Design review of a minibinder against a halobacterial NUDIX hydrolase

The target was a NUDIX hydrolase from Halobacteria: MARATVIDGDSALLIERGRGLDIGEWFLAGGYLEYDESPREGAARELGEETGLSVSPTDLTLIGDGFLDAGNGLTMVSFNYAASKVAAEGTLQADDDAAAARFWSRDELKTNAPALRASGLQQLLTAIDELGR

The starting design was a 93-residue minibinder: DDDDDDAMIAVELSPDGKSLTIRRGKSVSLRVKSIGLLSEALVNEALERVYRRLIALAARSSSSSSFKEEAAALKSVFKRLRKITLKRIKKLQ

Predicted starting complex, target first:
């Protein structure tokens, strides 16, 4: 999965899962790569589809990876990206797989940890520090 | 998306160690099979092919400075994938 968030001040954008096993949980926007799609291209496309916010792939900053040993000989990898709200166009509107989309402040992320692995939370906090105004 | 298995890259070694499947998103990028356990050479070749494809895709979608960072991340990830896969094969010997 290629995933993306948007940083606005001290806050990061997450979406609420609207379907599937983790319905109601909050994650970064993201999904499958399409044919001949780079990770950063896929992240930008999924962000737009799920949140209505459009960014150029070149305005995304790689903030980390997710690496999962799922067992049964299966290993999975994802990349996580962030863009500044200044680089984003469009109006925030949850769509596609997202039931909701909103910004979570640094404090909200720390106290009400969304369904993120510990590395994902730290990547978001670092992105807020580096891309926030 | 409906499933939690929508990884950017997925590498799957069959339980008998004779088949390796590498996917990019939903699509099978490469599948390798062998009569016996997969050799280190076959595993390395398979992973190298997919790595080079991702490097090429990253090059077209990145600025020159962000490409350097993305390429380093891809290199690190594929090094880890190779180590894990070969370790799993050794455990079957």
């Amino acid at each position: 999965m290629a995933r993306a968030t948007v940083i606005d001040g001290d806050s990061a954008l997450l979406i609420e899962r609207g379907r599937g096993l983790d319905i109601g949980e909050w994650f970064l926007a993201g999904g499958y790569l399409e044919y001949d799609e780079s990770p950063r291209e896929g992240a930008a496309r999924e962000l737009g589809e799920e949140t209505g916010l459009s960014v150029s792939p070149t305005d995304l900053t790689l903030i980390g990876d997710g690496f999962l040993d799922a067992g049964n000989g299966l290993t999975m990898v994802s990349f996580n990206y962030a863009a500044s709200k200044v680089a984003a166009e469009g109006t925030l509107q949850a769509d596609d797989d997202a039931a909701a989309a909103r910004f979570w402040s640094r404090d909200e992320l720390k106290t009400n940890a969304p369904a993120l692995r510990a590395s994902g939370l730290q990547q978001l906090l670092t992105a807020i520090d580096e891309l926030g105004r | 998306d409906d499933d939690d298995d929508d990884a950017m890259i997925a590498v799957e070694l069959s339980p008998d160690g004779k088949s390796l499947t590498i996917r990019r998103g939903k699509s099978v990028s490469l599948r390798v099979k062998s009569i016996g356990l997969l050799s280190e050479a076959l595993v390395n070749e398979a992973l190298e092919r997919v790595y080079r494809r991702l490097i090429a895709l990253a090059a077209r979608s990145s600025s020159s400075s962000s490409f350097k960072e993305e390429a380093a991340a891809l290199k690190s990830v594929f090094k880890r994938l190779r180590k894990i896969t070969l370790k799993r094969i050794k455990k079957l010997q």

The site centered on the target strand around Thr75 and Val77, which paired backbone to backbone with the binder's first strand. Alongside it, the binder's third helix covered the target's Phe67, Val77 and Phe79, with salt bridges to Arg40, Asp65 and Asp69 around that hydrophobic patch. The second helix lay against the target loop holding Asp36 and Ser38. All structures and outcomes here were computed from predicted interfaces, and none was measured. Each mutant was made from, and compared with, the best design so far, called the parent.

1. Ala10→Leu with Arg24→His was computed to be strongly unfavorable. In the parent, binder Ala10 only grazed target residues Leu74 to Met76, and Arg24, on the second strand, brushed the target's acidic Glu34, Asp36 and Glu37. The mutant could not be placed reliably, and such faint contacts did not explain why.

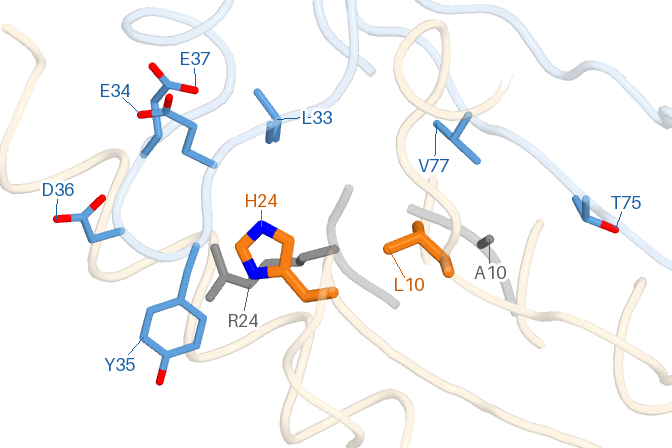
Arg24→His and Ala10→Leu are shown with old side chains in gray, new ones in orange, and target residues, including Glu34, Asp36 and Thr75, in blue. Here and below, any dashes link polar atoms that lie close in one sampled model; some don't hold up in repeat predictions, and the text doesn't count them.

2. With Ser27→Val and Arg80→Tyr, predicted affinity fell sharply. Binder Ser27 had scarcely reached target Tyr35, whereas Arg80, on the third helix, had formed a salt bridge with target Asp65 and rested on Phe67. Tyrosine cannot supply that positive charge, a plausible cause, although the new complex was too uncertain to inspect.

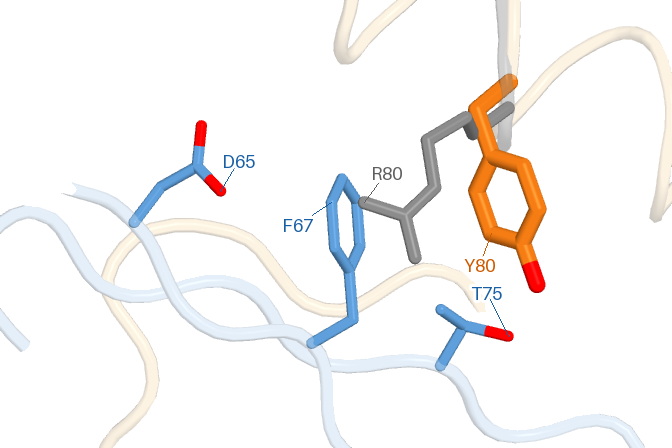
Arg80→Tyr is shown with target Asp65, Phe67 and Thr75.

3. The Glu12→Ala, Glu70→Tyr mutant badly underperformed in silico. Binder Glu12 had lain against target Leu74, while Glu70, on the third helix, had paired with target Arg40 and hydrogen-bonded to Tyr81. No dependable binding arrangement emerged, so either lost packing or the missing carboxylate could have been responsible.

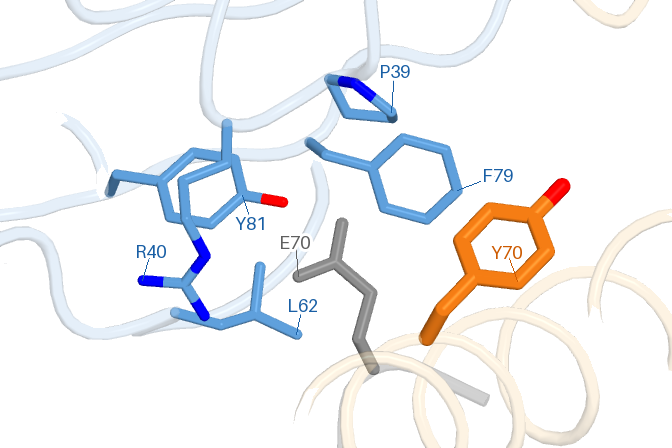
Glu70→Tyr appears beside target Arg40, Phe79 and Tyr81.

4. Leu13→Ile and Glu70→Lys gave a far lower predicted affinity. Binder Leu13 had bonded to target Gly73 through its backbone, which isoleucine could in principle also do. Lysine at 70, however, reversed the charge facing target Arg40. Repulsion was a reasonable inference, but there was no trustworthy model to confirm it.

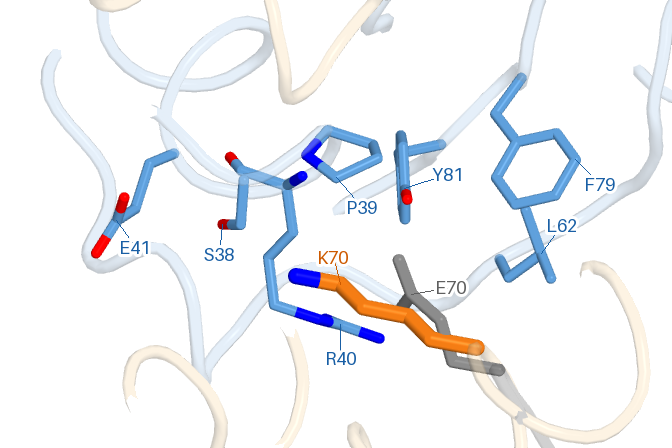
Glu70→Lys is laid onto the parent's pose, near target Arg40, Glu41 and Tyr81.

5. Asp2→Glu with Leu74→Met left predicted affinity about level, and the parent was retained. Binder position 2 went from a glancing touch on target Leu21 to no consistent contact. On the third helix, Met74 kept target Phe79 and also reached Pro39, but binder Ala73 lost its contact with Phe79, perhaps offsetting the gain.

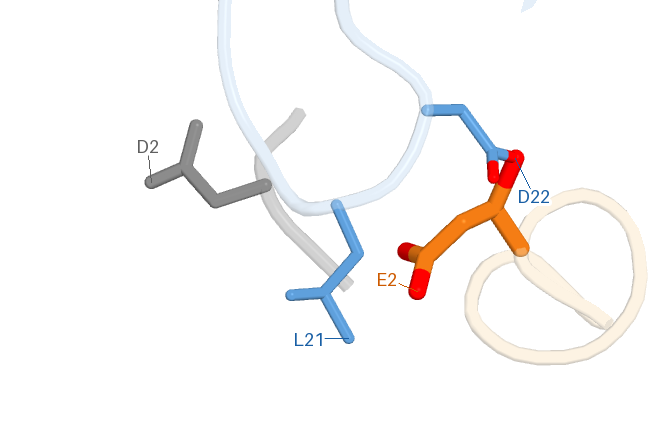
Asp2→Glu is shown by target Leu21 and Asp22, with the parent laid onto the mutant's pose.

6. Asp6→Met and Val11→Thr were computed to be neutral together and were not kept. Both binder positions preserved their backbone hydrogen bonds, to target Met1 and Thr75 respectively, though position 6 no longer packed against Met1 and binder Glu12 slipped off target Leu74. Bonds made by the main chain probably explained the tolerance for different side chains.

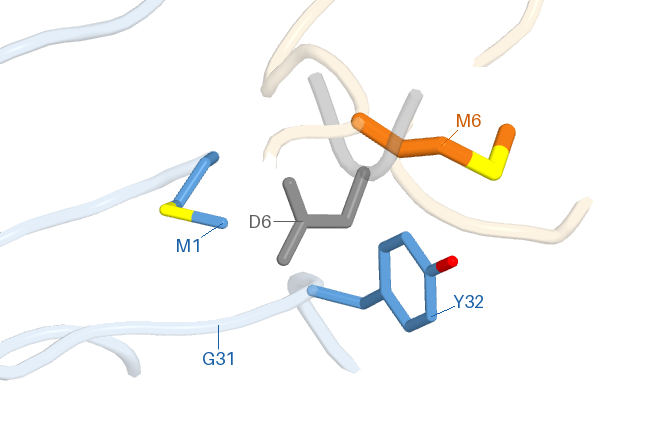
Asp6→Met is drawn with target Met1, Gly31 and Tyr32.

7. With Glu12→Leu and Arg88→Lys, predicted affinity rose, and this mutant became the parent. On the binder's first strand, Leu12 covered target Gly73 as well as Leu74, a nonpolar surface likely better suited to leucine than to glutamate. Lys88, on the third helix, kept the salt bridge to target Asp69 but in this model lacked arginine's hydrogen bonds to Gly73 and Thr75. Neither mutation's contribution was isolated.

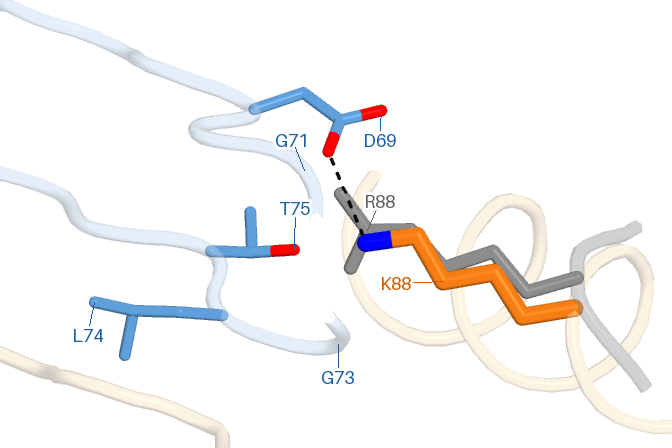
Arg88→Lys is shown with target Asp69, Gly73 and Thr75.

8. The Asp5→Tyr, Ser62→Thr mutant roughly matched the parent in silico and was set aside. Binder position 5 bonded to target Tyr32 through its backbone with either side chain. In the loop after the second helix, Thr62 kept the hydrogen bond to target Arg40 and added packing. Elsewhere, binder Lys26 gained a salt bridge to target Glu34 while binder Arg60 lost one to Glu41, possibly an even trade.

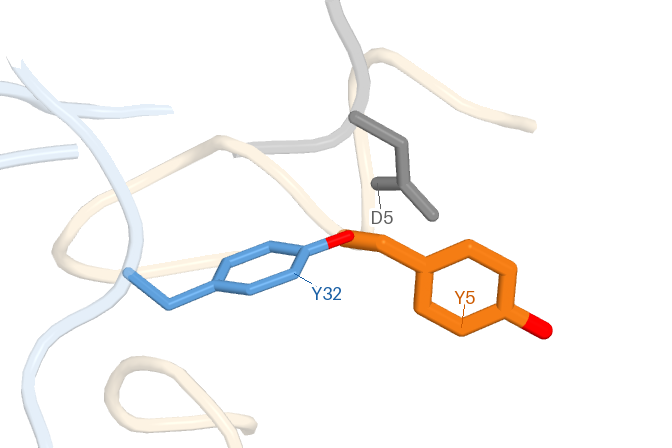
Asp5→Tyr appears next to target Tyr32.

9. Lys26→Val plus Leu54→Trp sent predicted affinity far below the parent's. Binder Lys26 had leaned on target Tyr32 from a loop, and Leu54, on the second helix, had just reached target Pro39. Valine may have been too short or tryptophan too bulky, but the mutant's placement was too doubtful to tell.

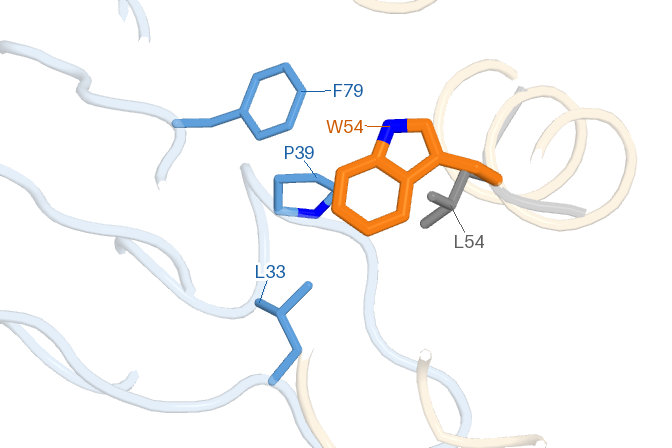
Leu54→Trp is shown with target Leu33, Pro39 and Phe79.

10. Asp2→Met and Ile84→Tyr made little difference to predicted affinity, so the parent stood. Binder Met2 had no lasting contact, where Asp2 had made a backbone hydrogen bond to target Tyr32. On the third helix, Tyr84 met the same target Phe67 and Asp69 as isoleucine had, so the larger ring found no new partner.

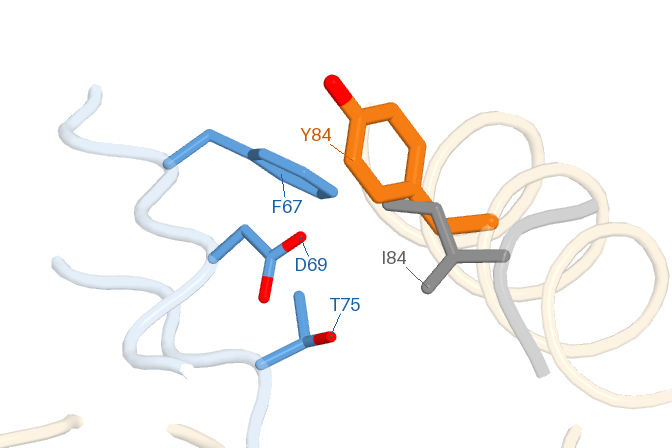
Ile84→Tyr is drawn beside target Phe67, Asp69 and Thr75.

11. Ile9→Val with Ser62→Gln outperformed the parent in silico, and both were carried forward. Binder Val9 preserved the strand pairing with target Val77, while Gln62 both hydrogen-bonded to target Arg40 and lay against it. Binder Asp4, Leu54 and Val77 also gained packing, against target Met76, Pro39 and Asp65 respectively. Since Thr62 had made similar Arg40 contacts in a neutral mutant, the wider settling of the interface may have mattered.

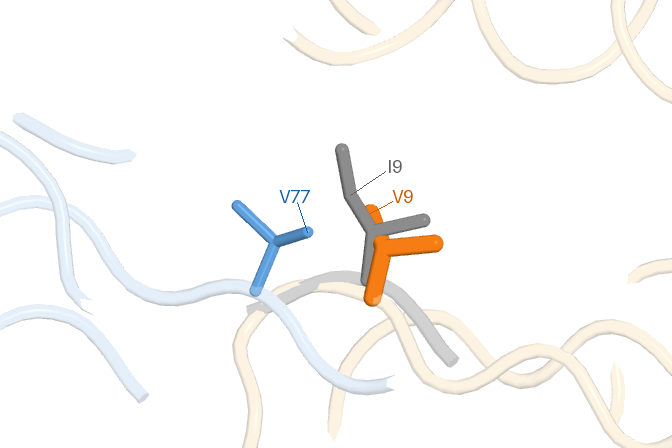
Ile9→Val is shown with target Val77.

12. Met8→Trp and Glu70→Gln were computed to be highly unfavorable. From the first strand, binder Met8 had nestled among target Met1, Pro39, Val77 and Phe79, where a rigid indole might not fit. Glutamine at 70 removed the charge that paired with target Arg40. Either could account for the lack of a credible modelled complex.

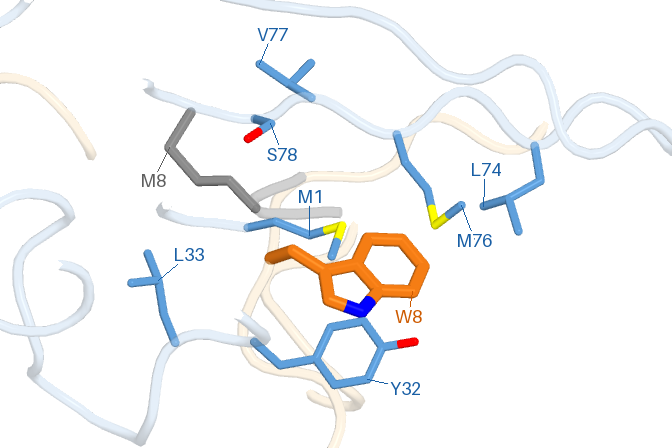
Met8→Trp appears among target Met1, Leu33, Met76 and Val77.

13. For Arg24→Lys with Lys88→Tyr, predicted affinity was much lower. Binder Lys24 kept a hydrogen bond to the backbone of target Tyr35 and added one to that of Glu34. Tyr88 still touched target Gly73 but lost the Asp69 salt bridge and the Thr75 hydrogen bond that lysine made in this parent. Those losses seemed the likelier cause, although some packing also disappeared elsewhere.

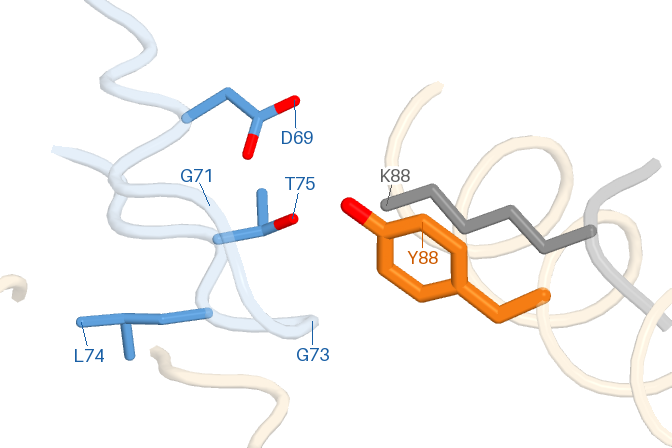
Lys88→Tyr is shown with target Asp69, Gly73 and Thr75.

14. Asp6→Asn and Ile84→Val were computed to be favorable, making this mutant the parent. Binder Asn6 kept its contacts with target Met1 and added packing against Tyr32. The smaller Val84 stayed on target Phe67 and drew away from Asp69. Easing a nonpolar group off that carboxylate may have helped, as may the neutral amide at 6, but the two effects were not separated.

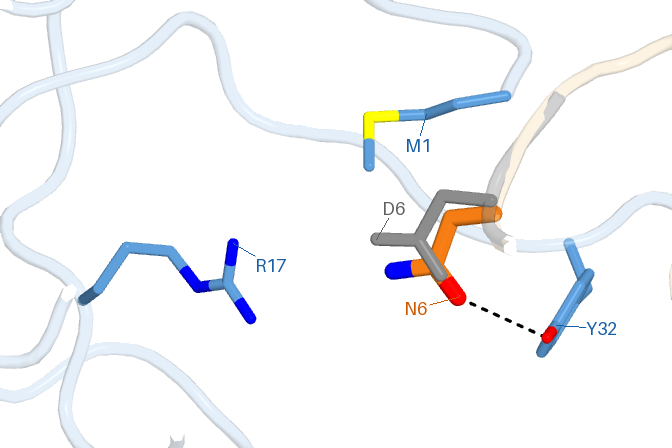
Asp6→Asn is drawn with target Met1, Arg17 and Tyr32.

15. With Asn6→Asp and Met8→Ala, predicted affinity fell steeply. Binder Asp6 retained its contacts and added a hydrogen bond to target Tyr32. Ala8 held the backbone bond to target Val77 but no longer packed against Leu33, Pro39 or Val77, and binder Ala73 lost target Phe79. Aspartate had served in earlier parents, so the emptied hydrophobic pocket was the stronger suspect.

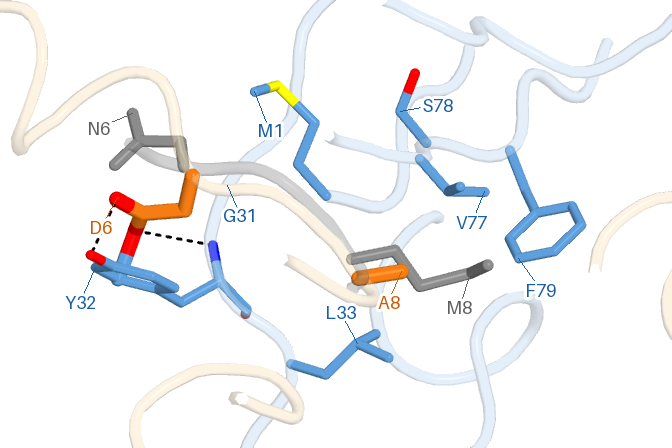
Met8→Ala and Asn6→Asp are shown with target Met1, Tyr32, Leu33, Val77 and Phe79.

16. The Met8→Ala, Lys26→Arg mutant underperformed by a wide margin in silico. Binder Arg26 rested on target Tyr32 as lysine had. Ala8 reached target Leu33 this time but again lost packing with Pro39 and Val77, and binder Ala73 again left target Phe79. The same losses with a different accompanying mutation pointed to a need for methionine's reach.

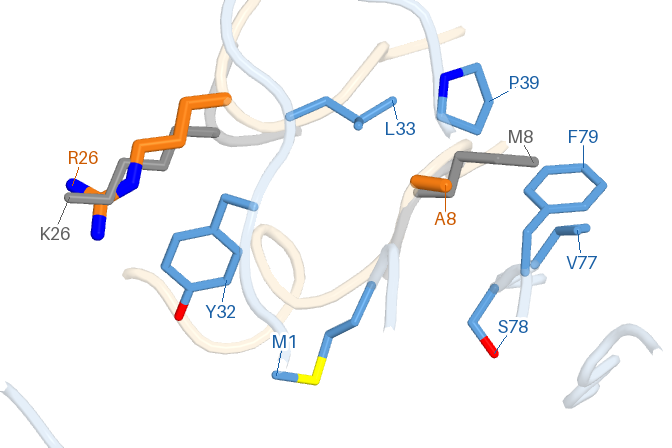
Met8→Ala and Lys26→Arg appear with target Tyr32, Pro39, Val77 and Phe79.

The best design overall was mutant 14, which carried Asp6→Asn, Ile9→Val, Glu12→Leu, Ser62→Gln, Ile84→Val and Arg88→Lys. Its predicted affinity was far higher than the starting design's, and its interface was modelled with confidence.

Its sequence was: DDDDDNAMVAVLLSPDGKSLTIRRGKSVSLRVKSIGLLSEALVNEALERVYRRLIALAARSQSSSSFKEEAAALKSVFKRLRKVTLKKIKKLQ

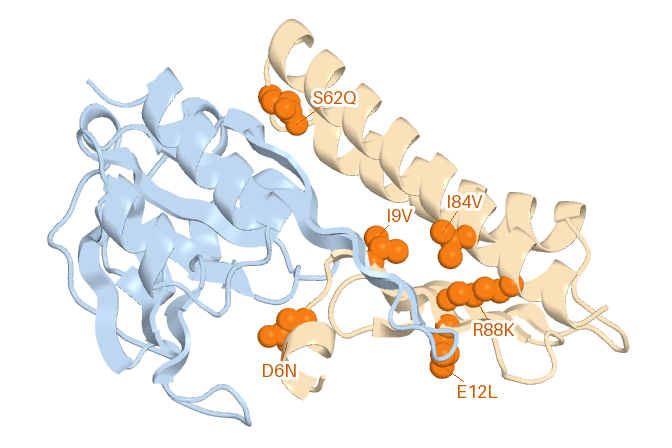
The final complex is shown with the target in pale blue, the binder in pale orange, and side chains that differ from the start as orange spheres.

The predictions favored a binder whose first strand paired with target Gly73, Thr75 and Val77, with a long, flexible hydrophobic side chain at binder position 8 reaching target Pro39, Val77 and Phe79. Nonpolar binder residues at 73, 74, 77, 81 and 84 covered the target patch around Phe67 and Phe79, and valine sufficed at 84. At the rim, the favored designs kept complementary charges: binder Glu70 for target Arg40, Arg80 for target Asp65, and lysine or arginine at 88 for target Asp69. Predicted gains came with modest changes around this core, including binder Leu12 against target Leu74, Gln62 against target Arg40, and Asn6 against target Tyr32.

Because mutations always came in pairs, each positional preference remained an inference. The best-supported things to avoid were shrinking binder Met8 and removing the negative charge at 70. Tyrosine in place of the positive charges at 80 or 88, tryptophan at 8 or 54, and the Leu10 and His24 pair each appeared once, in mutants with much lower predicted affinity.